A minibinder against the Rep endonuclease domain of Bean golden yellow mosaic virus

An isoleucine on one of the target's strands marks this site, a hydrophobic side chain amid threonines, a histidine and basic residues. The target is the endonuclease domain of the replication-associated protein (Rep) of Bean golden yellow mosaic virus, and the binder is a 68-residue design that meets it with two helices. Every structure and outcome here comes from a model's prediction, not from an experiment.

Target sequence: RVQSKNYFLTYPRCTIPKEEALSQLQKIHTTTNKKFIKVCEERHDNGEPHLHALIQFEGKFICTNKRLFDLVSTTRSAHFHPNIQGAKSSSDVKEYIDKDGVTIEWGQF

Starting binder: QNALEILKDLIFAIIAELEEIYIEMVENGEGSPETLEAIKSFVQFLIGMIDILEELLEEEEEESNENQ

Structure prediction before any mutation:
């Protein structure tokens, strides 16, 4: 279980477009209101697609369900399970994601 | 096991159950807006209690180390 205001999500080998990923993350029902979401598309040095997301909640949220942030591709019937980390600083996570340049945001940081 | 840790584990379990209930109610269109908001508020309160318990546990550990 993870406990944080800010969550950093890493989806290895995930080809879901950032717009679809953002939509799915916004729709997740959480007991703490979501304040800000940023999704970044990037590739590893080996060309492998990755998806990263930052979710900021209005206060601390406790993630008790490991599958809560799973993304689903309806086109490929594939599920993408993220590595979930509680971020220590949202500014550090946002700076990292912004460096990659292919991003979309929802809400107010 | 430390009593504070036991209480923390119990509160985590309650939060997990309430999170499942909340998701199910919203997905089924159940519960009044007031009820759904009350569940969210209660979970936020319980998270605040976890924060307090974690601070108390850290103080306990520091005191134990200083007395060693």
């Amino acid at each position: 279980r993870v406990q944080s205001k800010n969550y950093f999500l890493t989806y290895p080998r995930c080809t879901i477009p950032k717009e679809e990923a953002l939509s799915q993350l916004q729709k997740i029902h959480t007991t703490t209101n979501k304040k800000f979401i940023k999704v970044c598309e990037e590739r590893h040095d080996n060309g492998e697609p990755h998806l990263h997301a930052l979710i900021q909640f209005e206060g601390k949220f406790i993630c008790t369900n490991k599958r809560l942030f799973d993304l689903v591709s309806t086109t490929r019937s594939a599920h993408f399970h993220p590595n979930i980390q509680g971020a220590k600083s949202s500014s550090d996570v946002k700076e990292y994601i912004d460096k990659d340049g292919v991003t979309i945001e929802w809400g107010q940081f | 096991q430390n009593a504070l840790e036991i209480l923390k584990d119990l509160i985590f379990a309650i939060i997990a159950e309430l999170e499942e209930i909340y998701i199910e109610m919203v997905e089924n269109g159940e519960g009044s807006p007031e009820t759904l908001e009350a569940i969210k508020s209660f979970v936020q309160f319980l998270i605040g209690m976890i924060d307090i318990l974690e601070e108390l546990l850290e103080e306990e550990e520091e005191e134990s180390n200083e007395n060693q």

At the outset, binder Phe12, Ile15 and Ile47 gather around that isoleucine, target Ile62, while binder Tyr22 lies along the target loop from His29 to Thr31. Each mutant is made from the best design so far, the baseline, and compared with it. Edits always refer to the binder.

Swapped into the baseline, Phe12Arg + Ile15Lys severely impairs predicted binding. Both original residues reach from the first helix to target Ile62, and Phe12 also rests against target Arg1. The mutant cannot be placed reliably. Positive charges probably make poor partners for an isoleucine and an arginine, though the blame cannot be divided between the edits.

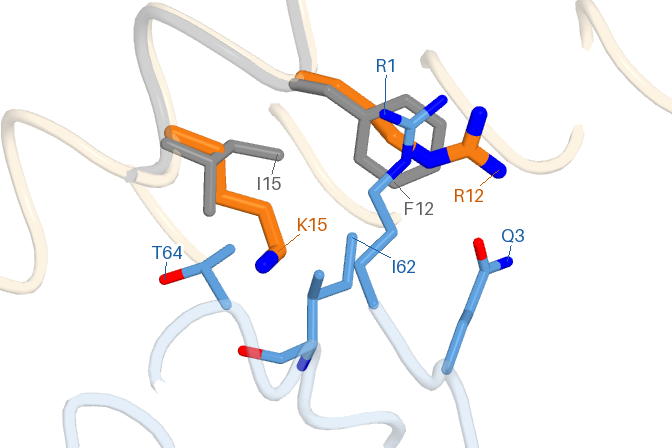
Phe12Arg + Ile15Lys laid onto the baseline pose near target Arg1, Ile62 and Thr64, with old side chains gray, new ones orange and target residues blue. Throughout, dashed lines are the polar contacts of just the one model drawn; the text counts only contacts that most of the models share.

With Ile15Leu in place, the binder is predicted to underperform the baseline. Ile15 lies against target Ile62, and with leucine no convincing bound arrangement emerges. Since size and hydrophobicity are preserved, the likely issue is shape: leucine branches one carbon farther from the backbone.

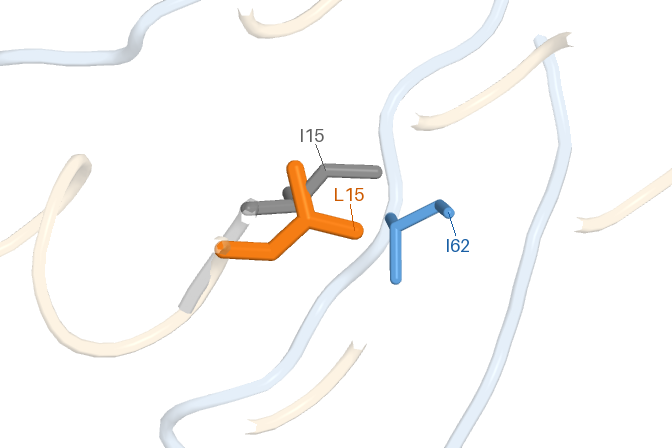
Ile15Leu beside target Ile62.

The Glu19Lys + Ile50Leu mutant's computed binding falls far below the baseline's. Binder Glu19, on the first helix, hydrogen-bonds to target Thr64, while Ile50, on the second, only grazes target Gln3. The mutant's position is uncertain. Lysine cannot accept a hydrogen bond as a carboxylate does, which makes it a suspect, but the leucine may contribute.

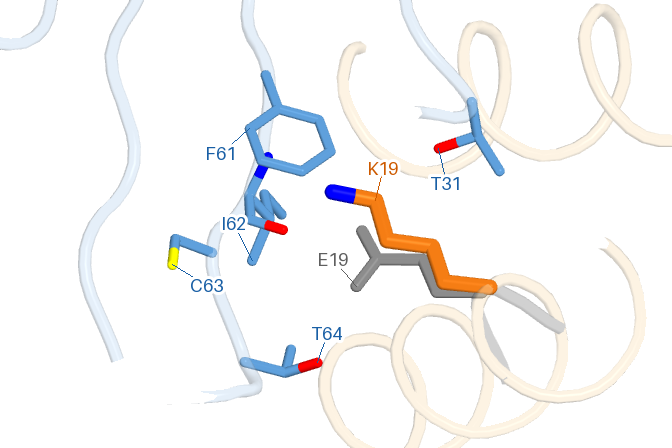
Glu19Lys overlaid on the baseline pose, with target Thr31, Ile62 and Thr64.

With Glu19Leu + Tyr22Ala, the binder is expected to grip the target far worse. Leucine has no way to hydrogen-bond to target Thr64, and alanine removes the ring that covers target His29, Thr30 and Thr31. No dependable complex results, and either loss could be responsible.

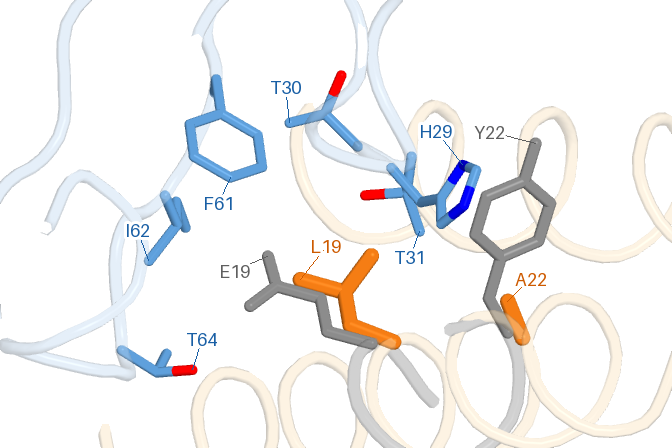
Glu19Leu + Tyr22Ala on the baseline pose, with target His29, Thr30, Thr31 and Thr64.

Glu27Thr, placed in the baseline, leaves predicted binding about where it was. Glutamate and threonine alike only brush target His29 from the first helix, so the charge here seems to matter little. The edit is not kept.

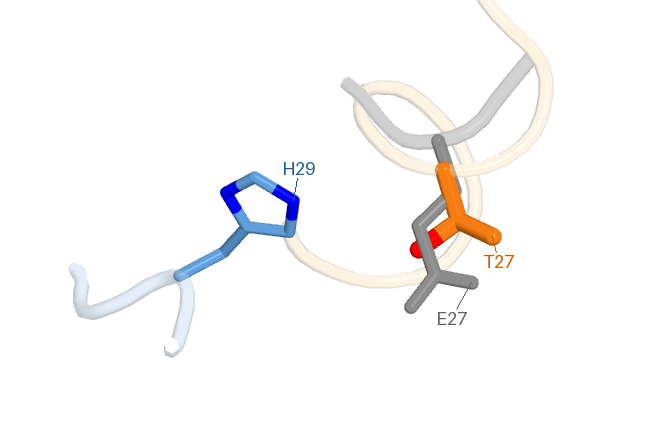
Glu27Thr near target His29.

Introducing Phe12Leu + Lys40Ile sharply weakens modelled binding. Leucine offers target Arg1 and Ile62 less surface than the phenyl ring does. On the second helix, binder Lys40 leans on target Thr31 and hydrogen-bonds to target Asn33, a bond that an isoleucine side chain cannot make. The mutant has no well-defined placement, and the two effects cannot be separated.

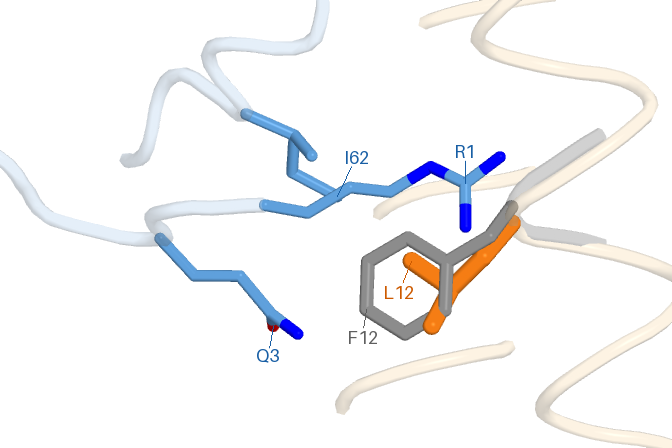
Phe12Leu with target Arg1, Gln3 and Ile62.

With Asp9Glu in place, the binder is predicted to outbind the baseline. This first-helix position forms a salt bridge with target Arg1 both before and after. The extra methylene may let the carboxylate meet the arginine with less strain, and glutamate also tends to suit a helix better than aspartate. This mutant becomes the baseline.

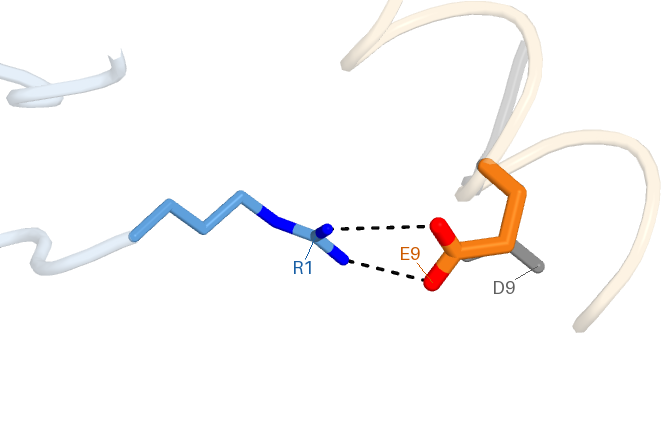
Asp9Glu with target Arg1.

The Phe12Met + Glu19His mutant's predicted binding trails the baseline by a wide margin. A flexible chain replaces the ring against target Arg1 and Ile62, and an imidazole replaces the carboxylate bonded to target Thr64. Either could explain why the binder no longer settles clearly on the target.

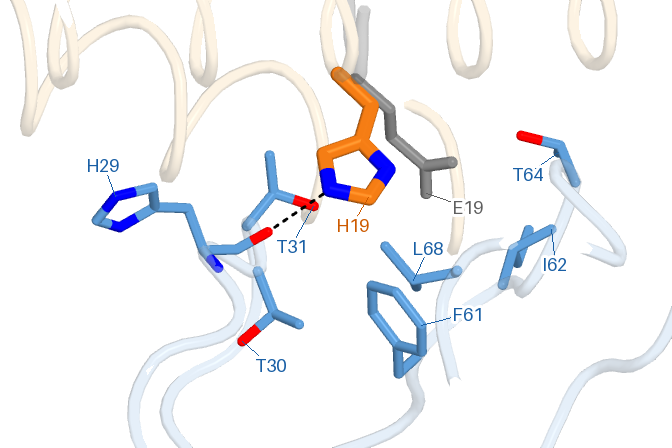
Glu19His among target His29, Thr31, Ile62 and Thr64.

With Ala13Asp, the modelled binder grips the target about the same. Although it adjoins binder Phe12 on the first helix, position 13 makes no lasting target contact with either side chain, which probably explains why a new charge is tolerated. The alanine stays.

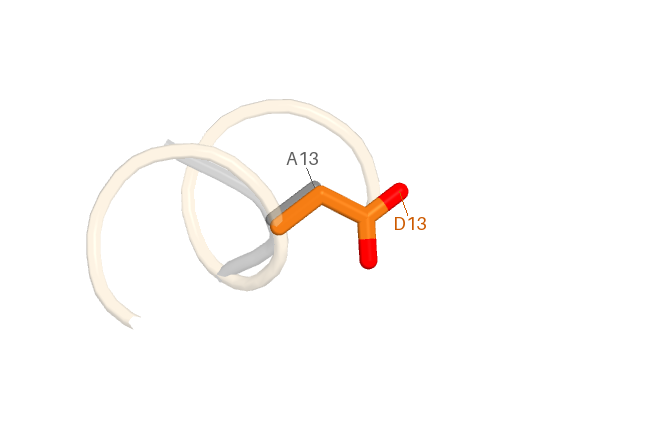
Ala13Asp, with no target residue close enough to draw.

Leu10Met leaves computed binding essentially unchanged. One hydrophobic residue replaces another on the first helix, and neither engages the target consistently. The baseline keeps its leucine.

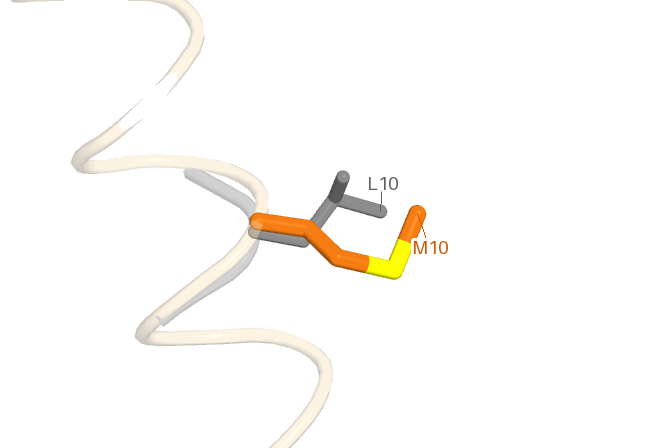
Leu10Met, with no target residue in range.

Swapped into the baseline, Asn2Ser + Lys8Leu boosts predicted binding. Position 2 is in the binder's opening loop and position 8 in its first helix, and neither holds a steady contact with the target before or after. The contacts therefore do not explain the gain, though an effect on the binder's own fold is possible. Both edits join Asp9Glu in the baseline.

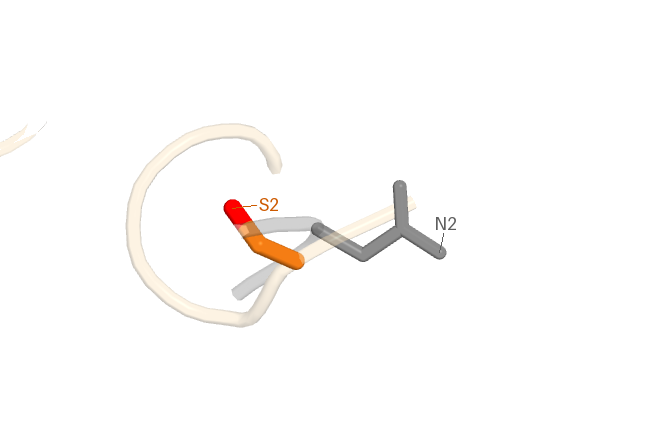
Asn2Ser, with no target residue near enough to show.

With Phe12Gln in place, the binder is expected to fall far short of the baseline. Where phenylalanine presses against target Arg1 and Ile62, glutamine merely skims Arg1. The damage also spreads: binder Glu9 loses its salt bridge to target Arg1, and binder Glu54 its hydrogen bond to target Gln3. This edit isolates position 12, and suggests that the ring both covers hydrophobic surface and holds the binder where its polar contacts can form.

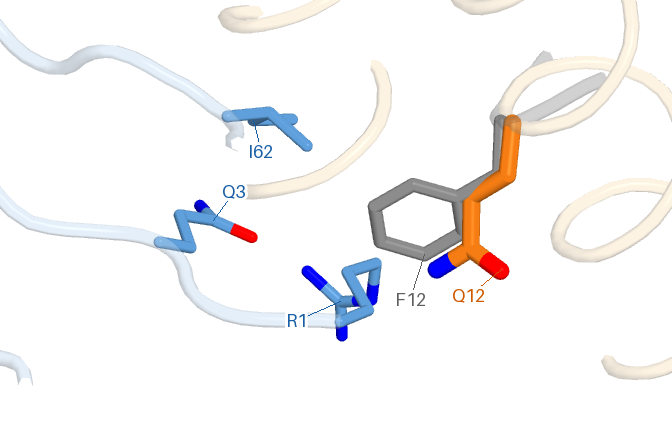
Phe12Gln with target Arg1, Gln3 and Ile62.

The Ile47Arg + Ile50Asn mutant's modelled binding is far poorer than the baseline's. From the second helix, Ile47 sits against target Lys60 and Ile62, while Ile50 now lightly touches target Gln3 and Ile62. The mutant yields no trustworthy complex. Plausibly the arginine is repelled by Lys60, or the polar pair leaves Ile62 without hydrophobic cover on this side.

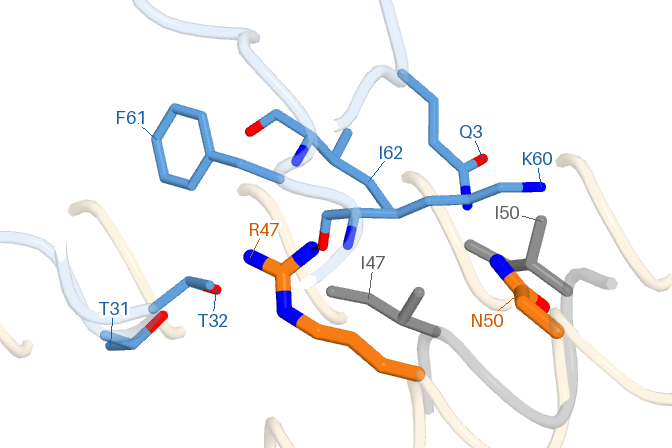
Ile47Arg + Ile50Asn with target Gln3, Lys60, Phe61 and Ile62.

With Phe12Gln + Val43Thr, the predicted grip is much worse. Besides giving up the ring against target Arg1 and Ile62, this mutant puts a hydroxyl where binder Val43, on the second helix, meets target Thr31, and its placement is unresolved. Phe12Gln alone already causes a large loss, so we learn little about the threonine.

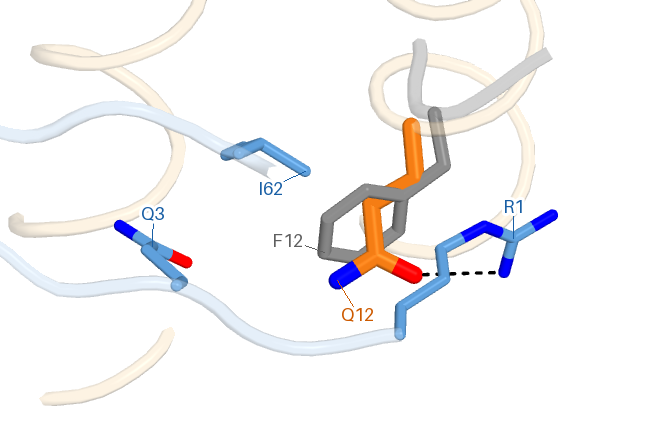
Phe12Gln in the double mutant, with target Arg1, Gln3 and Ile62.

Phe12Leu + Glu19Arg shifts computed binding strongly for the worse. The side chain against target Arg1 and Ile62 shrinks, and the acidic partner of target Thr64 becomes a long cation. With no reliable pose to inspect, either change remains a plausible cause.

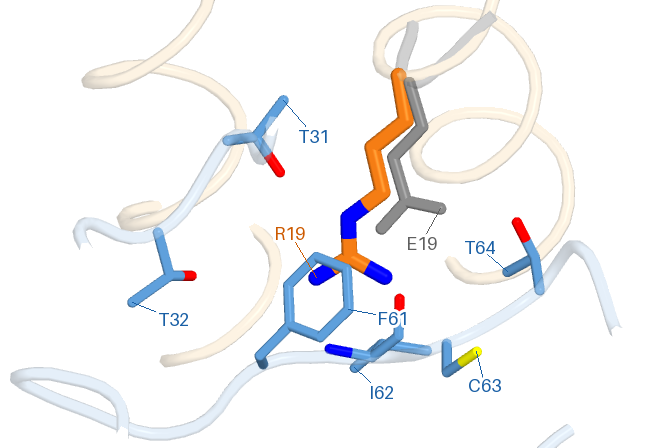
Glu19Arg superposed on the baseline pose, with target Thr31, Ile62 and Thr64.

Put into the baseline, Ile23Ala + Ile50Val improves predicted binding. Both side chains get smaller, yet alanine on the first helix still contacts target His29, and valine nestles against target Ile62, which Ile50 only brushed. Binder Glu19 trades its bond with target Thr64 for target Thr31, lying against it and hydrogen-bonding to both its side chain and its backbone. Meanwhile binder Ile15 loses its packing with target Ile62, and binder Gln44 loses a hydrogen bond to the Thr31 backbone. Less bulk may let the helices seat a little differently, though neither edit can be credited alone. Both are carried forward.

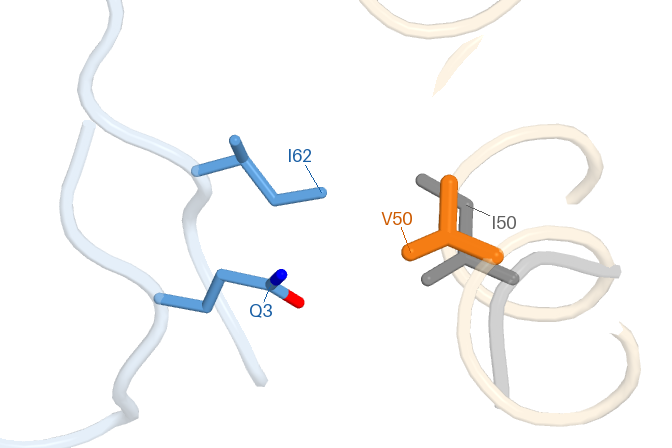
Ile50Val with target Gln3 and Ile62.

With Ile47Phe in place, the binder is predicted to underperform the baseline badly. The ring keeps isoleucine's contacts with target Lys60 and Ile62 and even adds target Phe61, but binder Tyr22 comes away from target His29. The larger side chain may wedge the surfaces out of register, so that a local gain costs fit elsewhere.

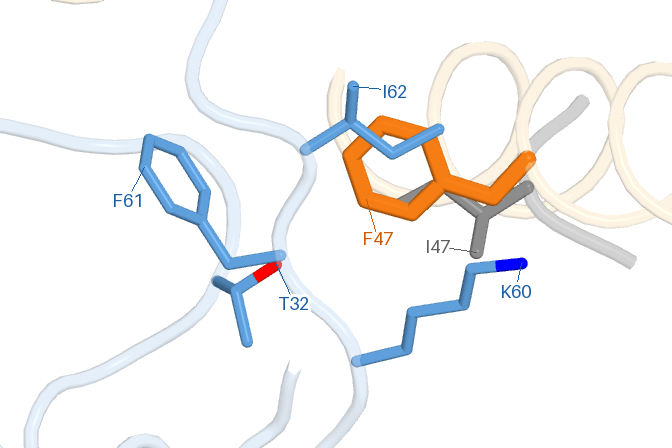
Ile47Phe with target Thr32, Lys60, Phe61 and Ile62.

The Glu19Arg mutant's expected binding lies far below the baseline's. Glutamate accepts hydrogen bonds from the hydroxyl and backbone of target Thr31, whereas arginine is a bulkier donor of opposite charge, and the mutant finds no credible seat. Here position 19 is isolated, and a need for a carboxylate would also fit the paired losses involving lysine, leucine and histidine.

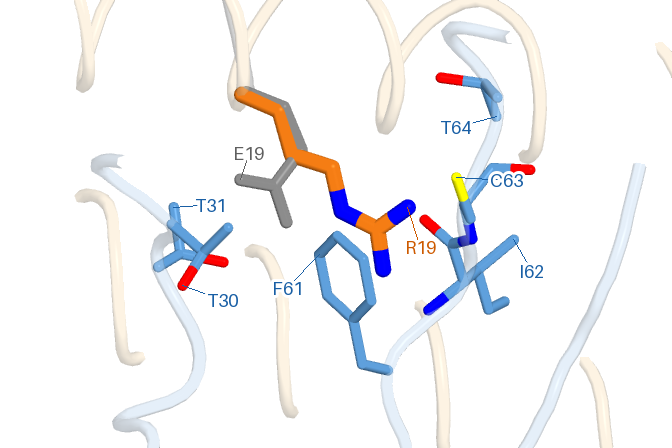
Glu19Arg laid onto the baseline pose, with target Thr30, Thr31, Ile62 and Thr64.

The best design overall is thus Asn2Ser + Lys8Leu + Asp9Glu + Ile23Ala + Ile50Val. It is predicted to bind far better than the starting binder, and its interface is modelled with confidence.

Final binder: QSALEILLELIFAIIAELEEIYAEMVENGEGSPETLEAIKSFVQFLIGMVDILEELLEEEEEESNENQ

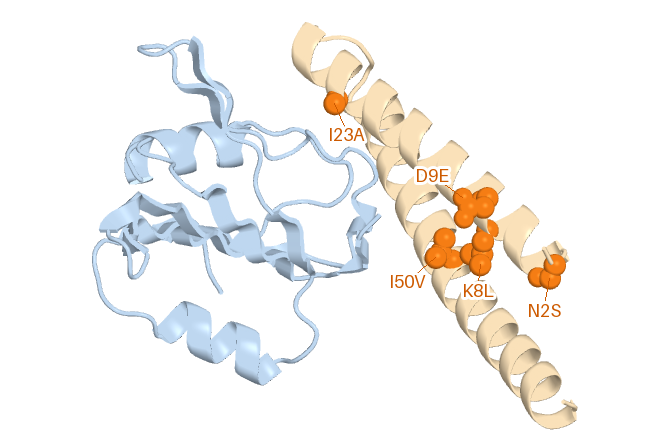
The whole final complex, with the target pale blue, the binder pale orange and side chains that differ from the start as orange spheres.

The predictions favor a closely fitted hydrophobic cover for target Ile62: an aromatic ring at binder position 12 that also meets target Arg1, isoleucine at 47, and valine at 50, which arrives together with a small residue at 23. They also favor glutamate at binder position 19, accepting hydrogen bonds from target Thr31, and glutamate over aspartate at 9, opposite target Arg1. Binder Tyr22, Ala23, Val26, Lys40 and Val43 line the target loop from His29 to Thr31, and binder Ala16 meets target Thr64. Binder Glu27, Lys40, Asp51 and Glu54 make polar contacts with target His29, Asn33, Lys60 and Gln3, respectively, though most of these supporting residues are not tested singly.

The predictions disfavor giving up the ring at 12, replacing the acid at 19, adding bulk at 47, and bringing polar or positive side chains up against target Ile62. Even leucine for isoleucine at 15 costs predicted binding in the starting design, so around this patch shape appears to matter as well as hydrophobicity.